The binder covers a surface of the putative acetyltransferase EpsM, from Bacillota, where an acidic helix lies beside a stretch of strand and loop, with nonpolar side chains between them and the amino terminus at one edge. In what follows, structures and effects on binding all come from calculation, not from experiment.

The target sequence is: MKNIVIVGAGGHGRVILDILLAMKKNCQLNILGFIDDASFGEVLGYKILGKVEDLKDLKAEYGEIFAVPAIGDNFTRERVVKRLESLGINLFTAIHPTAVIGGNVTIEDGTVVMACAVINNSARIGKAVIINTSAVVEHDNVLGDYVHISPGAHLAGNVAIGDYSHVGTGANIIPGINIGKNVTVGAGSTVIRDVEDNAVAVGVPARVIKYK

The starting design, a helical minibinder of 93 residues, is: HRPLTLADLRARAANLAELVASFARVEPLYVRIQTRHIREAGRRVTRRDYRRLRSDKPKRAARKFREFQAALRAGDERRARELYDEIMRGMGR

The binder meets the target with its first helix. Binder R25, L29, I33, R36 and H37 run along the target helix bearing D54, D57, L58, E61 and Y62. Binder S22 hydrogen bonds to target N30 and Y62, while binder Y30 and Q34 engage the loop around target L49. Each trial modifies the best design so far, the incumbent, and is judged against it. Substitutions always refer to the binder.

Trial 1, V26I's pairing with a neighbouring change, is written V26->I + E27->N and is predicted to be beneficial. In the first helix, V26 only grazes target L32, L49 and Y62, whereas isoleucine, a carbon longer, rests against them and makes a backbone hydrogen bond to Y62. Position 27 brushes target K47 before and after, and binder N15 gains contact with target M1. Better filling of the nonpolar patch is the likely reason, though neither substitution is tested alone. This variant becomes the incumbent.

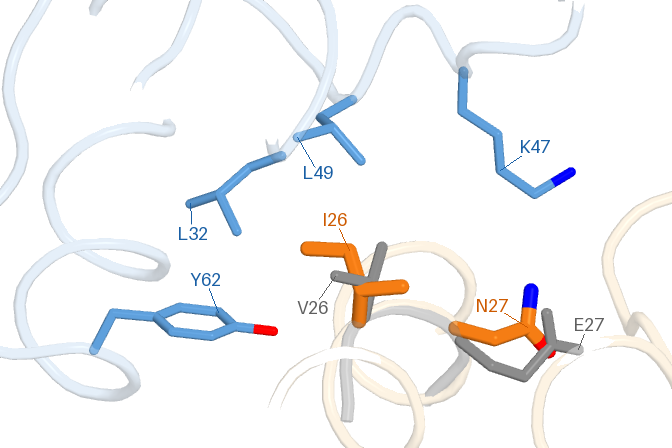
V26->I + E27->N near target L32, K47, L49 and Y62, with old side chains gray, new ones orange and target residues blue. These views use one predicted model apiece and draw its polar contacts as dashes; the text counts only contacts that most of the models share.

In trial 2, S22->R + I26->R sends computed binding sharply down. The variant cannot be placed reliably, so its contacts are unknown. Serine fits closely against target N30 and Y62, and isoleucine lies among nonpolar side chains, so a long, charged arginine is plausibly a misfit at either site.

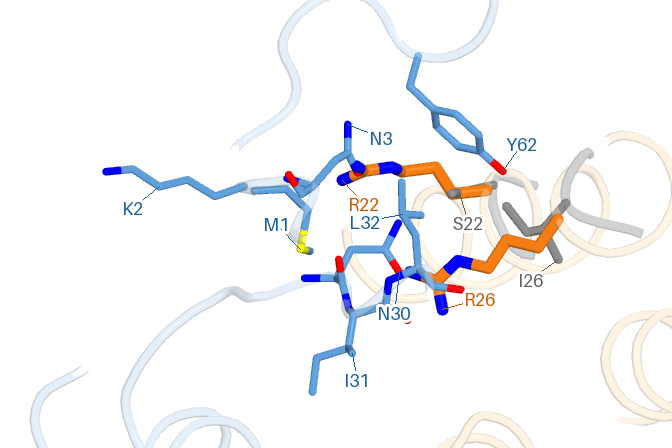
S22->R + I26->R laid onto the earlier pose, near target N30, L32 and Y62.

Trial 3 brings R32->F + G92->A, a much poorer predicted binder. Again no trustworthy binding arrangement emerges. R32, in the first helix, has no stable target contact in this incumbent, and G92, in the tail, just skims target Y46. Such sparse contacts do not explain the loss.

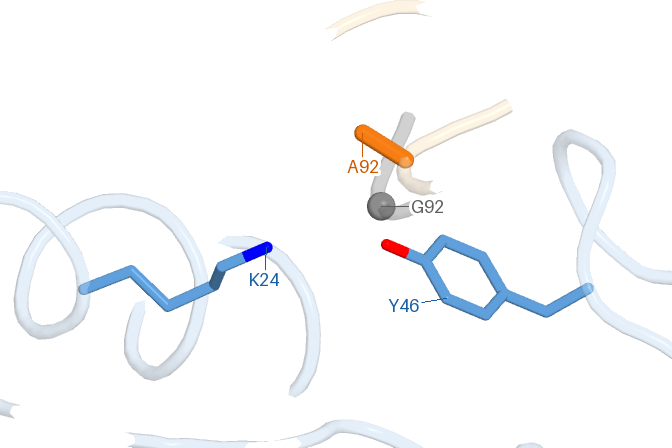
G92->A laid onto the earlier pose, near target K24 and Y46.

With E86->Q + M88->E in trial 4, computed binding goes up. Both sit in the fourth helix. Position 86 stays clear of the target, and glutamate at 88 gives up the methionine's faint contact with target K24. Nothing at the interface accounts for the gain, but both substitutions are carried forward.

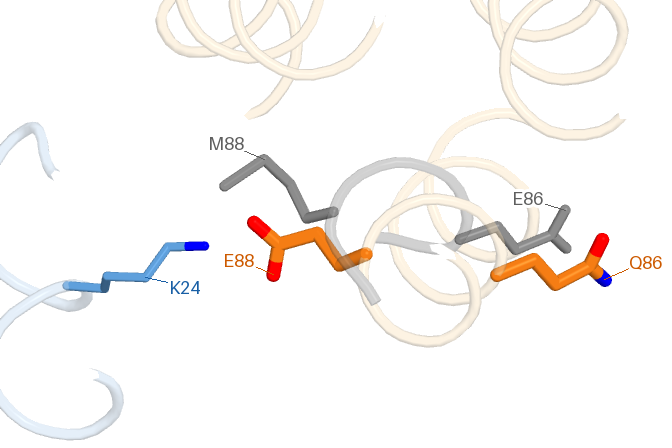
E86->Q + M88->E, with target K24.

Trial 5, T35->A + E40->R, is predicted to be deleterious. Neither original first-helix residue holds the target, nor does the alanine. R40 forms a new salt bridge with target E53, sensible chemistry beside an acidic helix, yet the pair is rejected. An added salt bridge does not guarantee a better design.

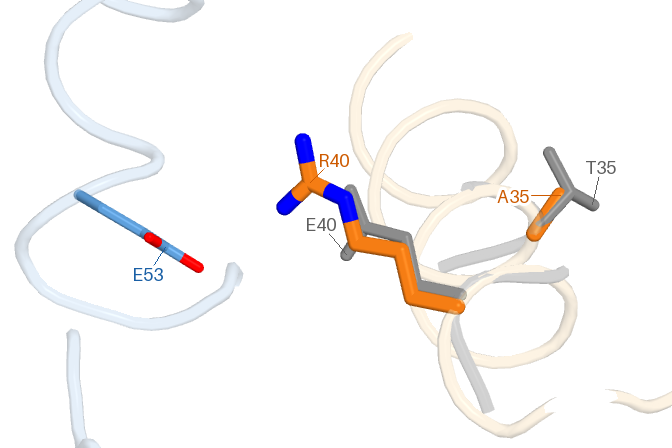
T35->A + E40->R, with target E53.

T35->A + R52->E, in trial 6, drives computed binding far down. Neither position 35 nor position 52, in the second helix, engages the target before or after, but the binder shifts and its L19 leaves target M1. The effect is presumably indirect. T35->A is shared with trial 5, which casts suspicion on it without isolating it.

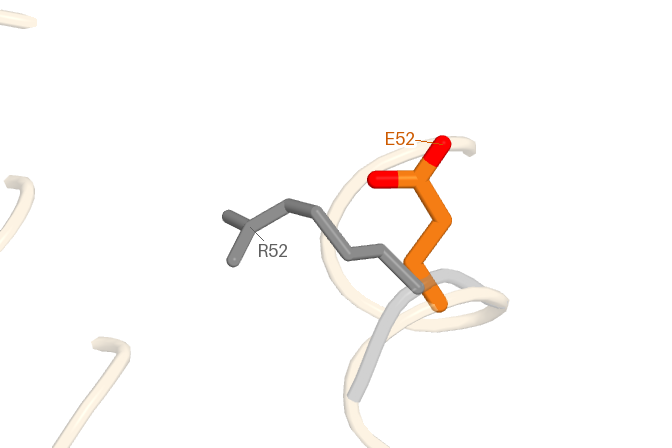
R52->E, with no target residue close enough to be drawn.

For trial 7, S22->H + H37->N gives a far poorer predicted binder. H22 trades the serine's hydrogen bonds to target N30 and Y62 for bonds to the backbone of target I31 and L32, and leans on L32. N37 keeps the bond to target D54 but loses the histidine's contact with target K51. Binder K57 finds a salt bridge with target E42, while binder L19 leaves target M1 and N30. The bulkier ring at 22 may push this end of the helix out of place.

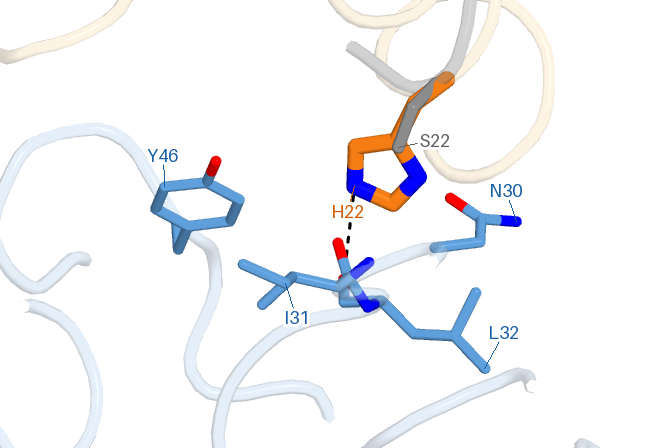
S22->H with the old binder laid onto the new pose, near target N30, I31, L32 and Y46.

Trial 8, A14->P + F23->S, is predicted to be neutral. Neither first-helix position has a lasting target contact in either form. Elsewhere, binder E18 meets target M1, and the backbone of binder G92 and R93 hydrogen bonds to that of target Y46 and G45, respectively. These additions bring no net benefit, and the incumbent stands.

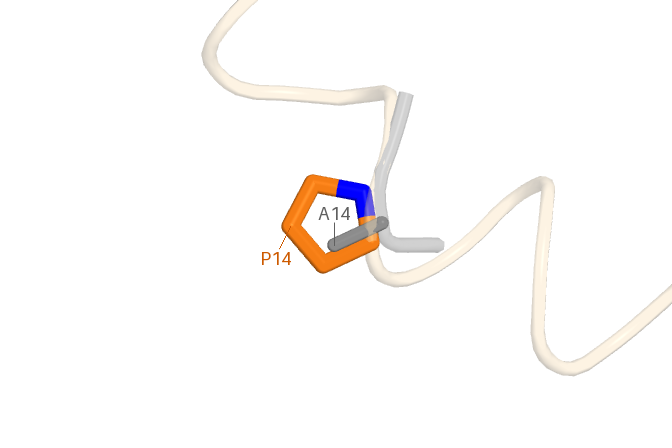
A14->P, with no target residue close enough to be drawn.

In trial 9, A21->R + P28->R yields a better predicted binder. Neither site engages the target before or after, but the rest of the first helix adjusts: binder E18 contacts target M1, I26 reaches target L58 and R32 forms a salt bridge with target E61, while H37 leaves target K51. Removing a mid-helix proline may let the helix seat better, and positive charge may suit the acidic surface, though the two substitutions are not separated. Both are carried forward.

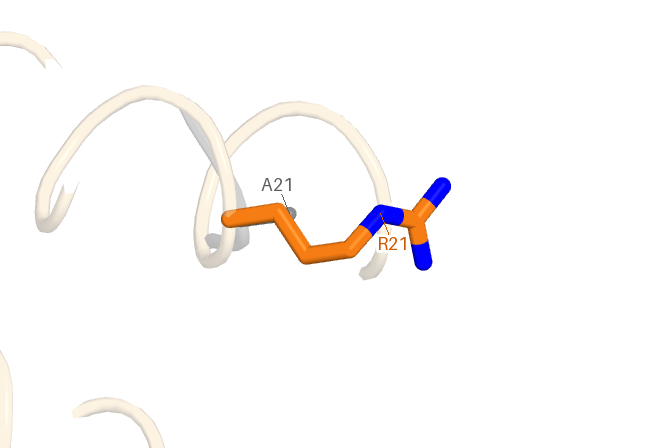
A21->R, with no target residue close enough to be drawn.

Computed binding falls steeply in trial 10, with R25->L + I33->D. The variant has no dependable placement on the target. Leucine cannot reproduce R25's salt bridge with target E61, and aspartate puts a negative charge where I33 lies against target D54 and D57. Repulsion there is a likely contributor.

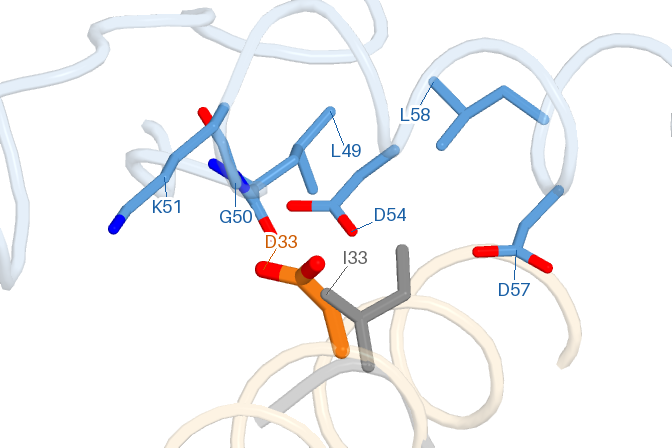
I33->D laid onto the earlier pose, near target L49, D54, D57 and L58.

Trial 11 makes N15->Q + R25->Y, which is predicted to be deleterious. Q15 lies against target M1 and Q28 just as the asparagine does. Y25 keeps the contact with target E61 and Y62, but a hydrogen bond replaces the salt bridge to E61, and binder E18 slips off target M1. Either loss could contribute.

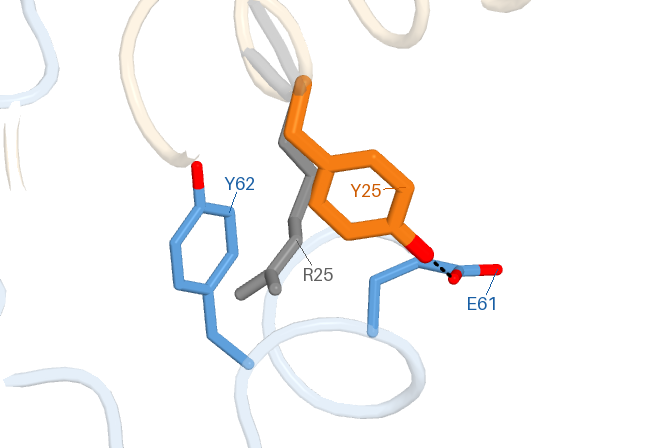
R25->Y, with target E61 and Y62.

E18->I + I33->H, in trial 12, is a much poorer predicted binder. Its position on the target is too uncertain for contacts to be read. In the incumbent, E18 rests on target M1 and I33 on target D54 and D57. This second setback involving position 33 suggests that a compact aliphatic side chain fits there, although each comes with another substitution.

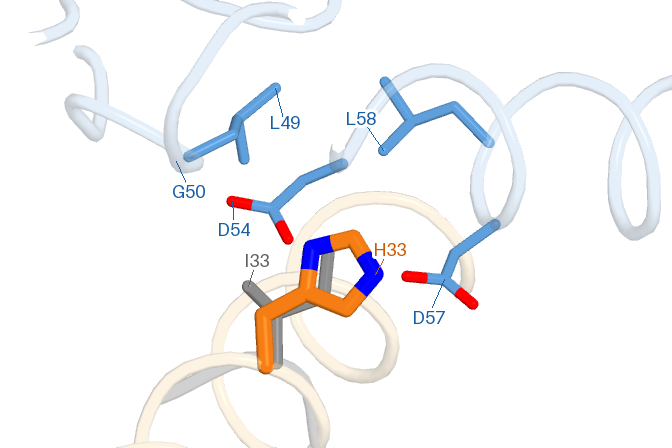
I33->H laid onto the earlier pose, near target L49, D54, D57 and L58.

Trial 13, L29->K + R36->D, is predicted to be strongly deleterious. No reliable complex results. Binder L29 lies across target D57, L58 and E61, and lysine may cover L58 poorly despite the acids around it. Aspartate at 36 would turn the salt bridges with target D54 and D57 into repulsion.

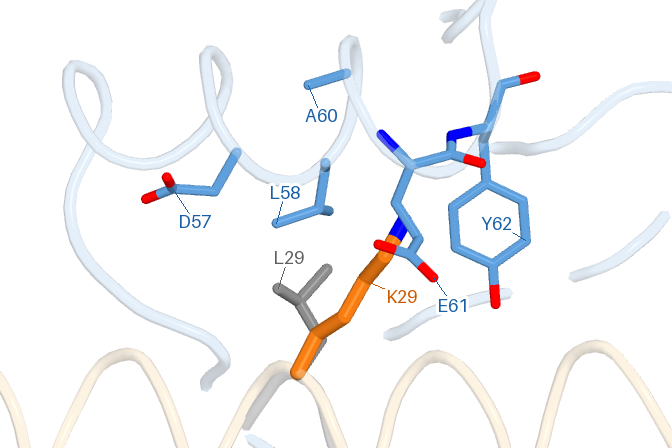
L29->K laid onto the earlier pose, near target D57, L58, E61 and Y62.

With S22->T + I26->M in trial 14, computed binding goes down a long way. T22 keeps the backbone hydrogen bond and contact with target Y62 but loses the serine's side-chain bonds to target N30 and Y62. M26 still covers target L32, L49 and Y62 and adds a backbone bond to Y62, but misses L58. Binder N15 and E18 also come away from the target. Even conservative changes seem able to upset the close fit here.

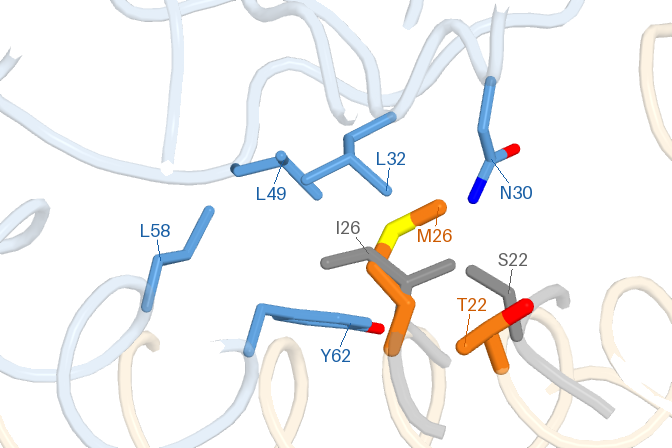
S22->T + I26->M, with target N30, L32, L49, L58 and Y62.

In trial 15, N15->Y + R25->V leaves computed binding about where it was. Y15 keeps the contacts with target M1 and Q28 and adds a hydrogen bond to the backbone of target L29. V25 still touches target E61 and Y62, without a salt bridge. Binder R32 switches from target E61 to D57, and binder I26 loses target L58. Gains may offset losses, so R25's charge appears dispensable in this combination. The incumbent stays.

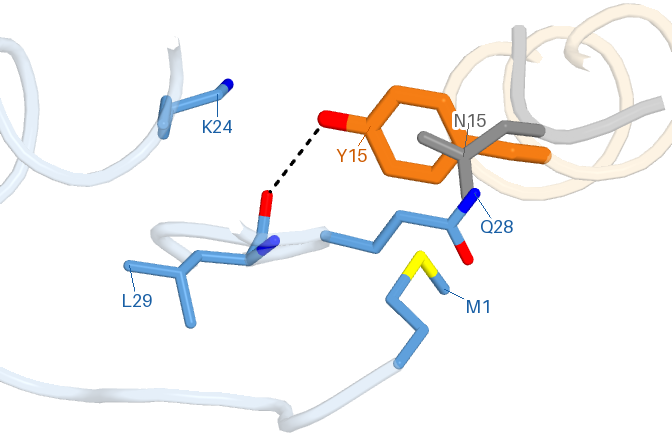
N15->Y, with target M1, K24, Q28 and L29.

Trial 16, L19->A + G92->S, produces a far poorer predicted binder. Alanine loses the leucine's hold on target M1 and N30, and binder N15 leaves target Q28. S92 settles against target Y46, which glycine only brushes, and binder I26 gains a backbone bond to target Y62. Lost packing at 19 is a plausible cause, but trial 3 also replaces G92 and fares poorly, so the tail may share the blame.

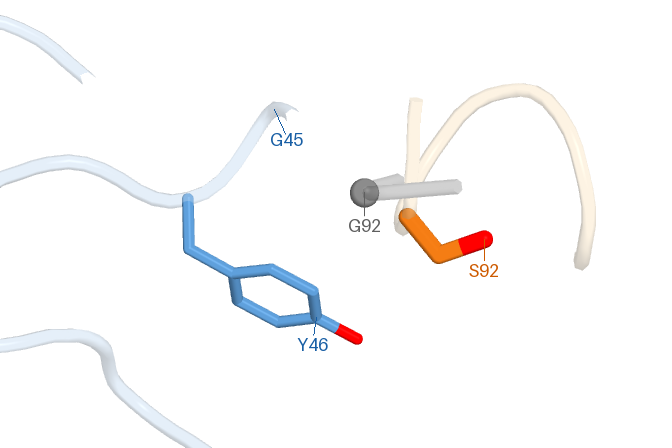
G92->S, with target G45 and Y46.

N15->Q + S22->K, in trial 17, is predicted to be strongly deleterious. K22 touches target Y62 but makes none of the serine's hydrogen bonds, and Q15 now only skims target M1 and Q28. Binder E18, L19 and R25 lose target M1, N30 and Y62, respectively, though binder H37 regains target K51. Since N15->Q accompanies a smaller loss in trial 11, the lysine is the stronger suspect.

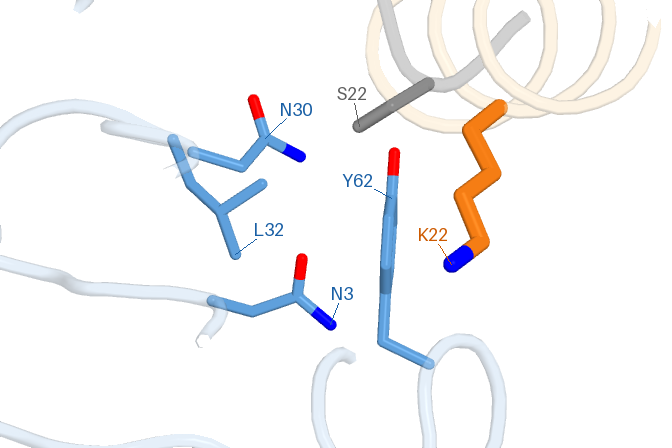
S22->K, with target N3, N30, L32 and Y62.

The best design overall is that of trial 9, carrying A21->R + V26->I + E27->N + P28->R + E86->Q + M88->E. It is a far better predicted binder than the start, and its interface is modelled with confidence.

Its sequence is: HRPLTLADLRARAANLAELVRSFARINRLYVRIQTRHIREAGRRVTRRDYRRLRSDKPKRAARKFREFQAALRAGDERRARELYDQIERGMGR

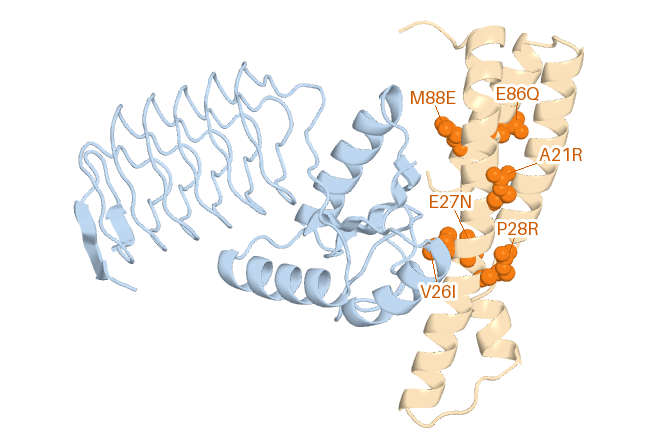
The whole final complex, with the target pale blue, the binder pale orange and side chains that differ from the start as orange spheres.

The predictions favor a binder that lays an unbroken helix across this surface, though the paired substitutions leave each position's share uncertain. At its centre they favor serine at binder position 22, hydrogen bonding to target N30 and Y62, and isoleucine at 26, filling the patch formed by target L32, L49, L58 and Y62. Binder L19 covers target M1 and N30, flanked by N15 and E18, while binder L29 and I33 lay aliphatic side chains along the target helix. Target D54, D57 and E61 are best met by arginines at binder positions 25, 32 and 36 and a hydrogen bond from H37, with some latitude at 25. Binder Y30 against target K47 and L49, and binder Q34 bonding to the L49 backbone, persist from the start but are never varied.

The predictions argue against anything larger than serine at 22, charged side chains at 26 or 29, a truncated side chain at 19, and acids at 33 or 36 facing the target's aspartates. They also counsel caution in replacing binder G92, and against buying contacts at the periphery at the cost of the central fit.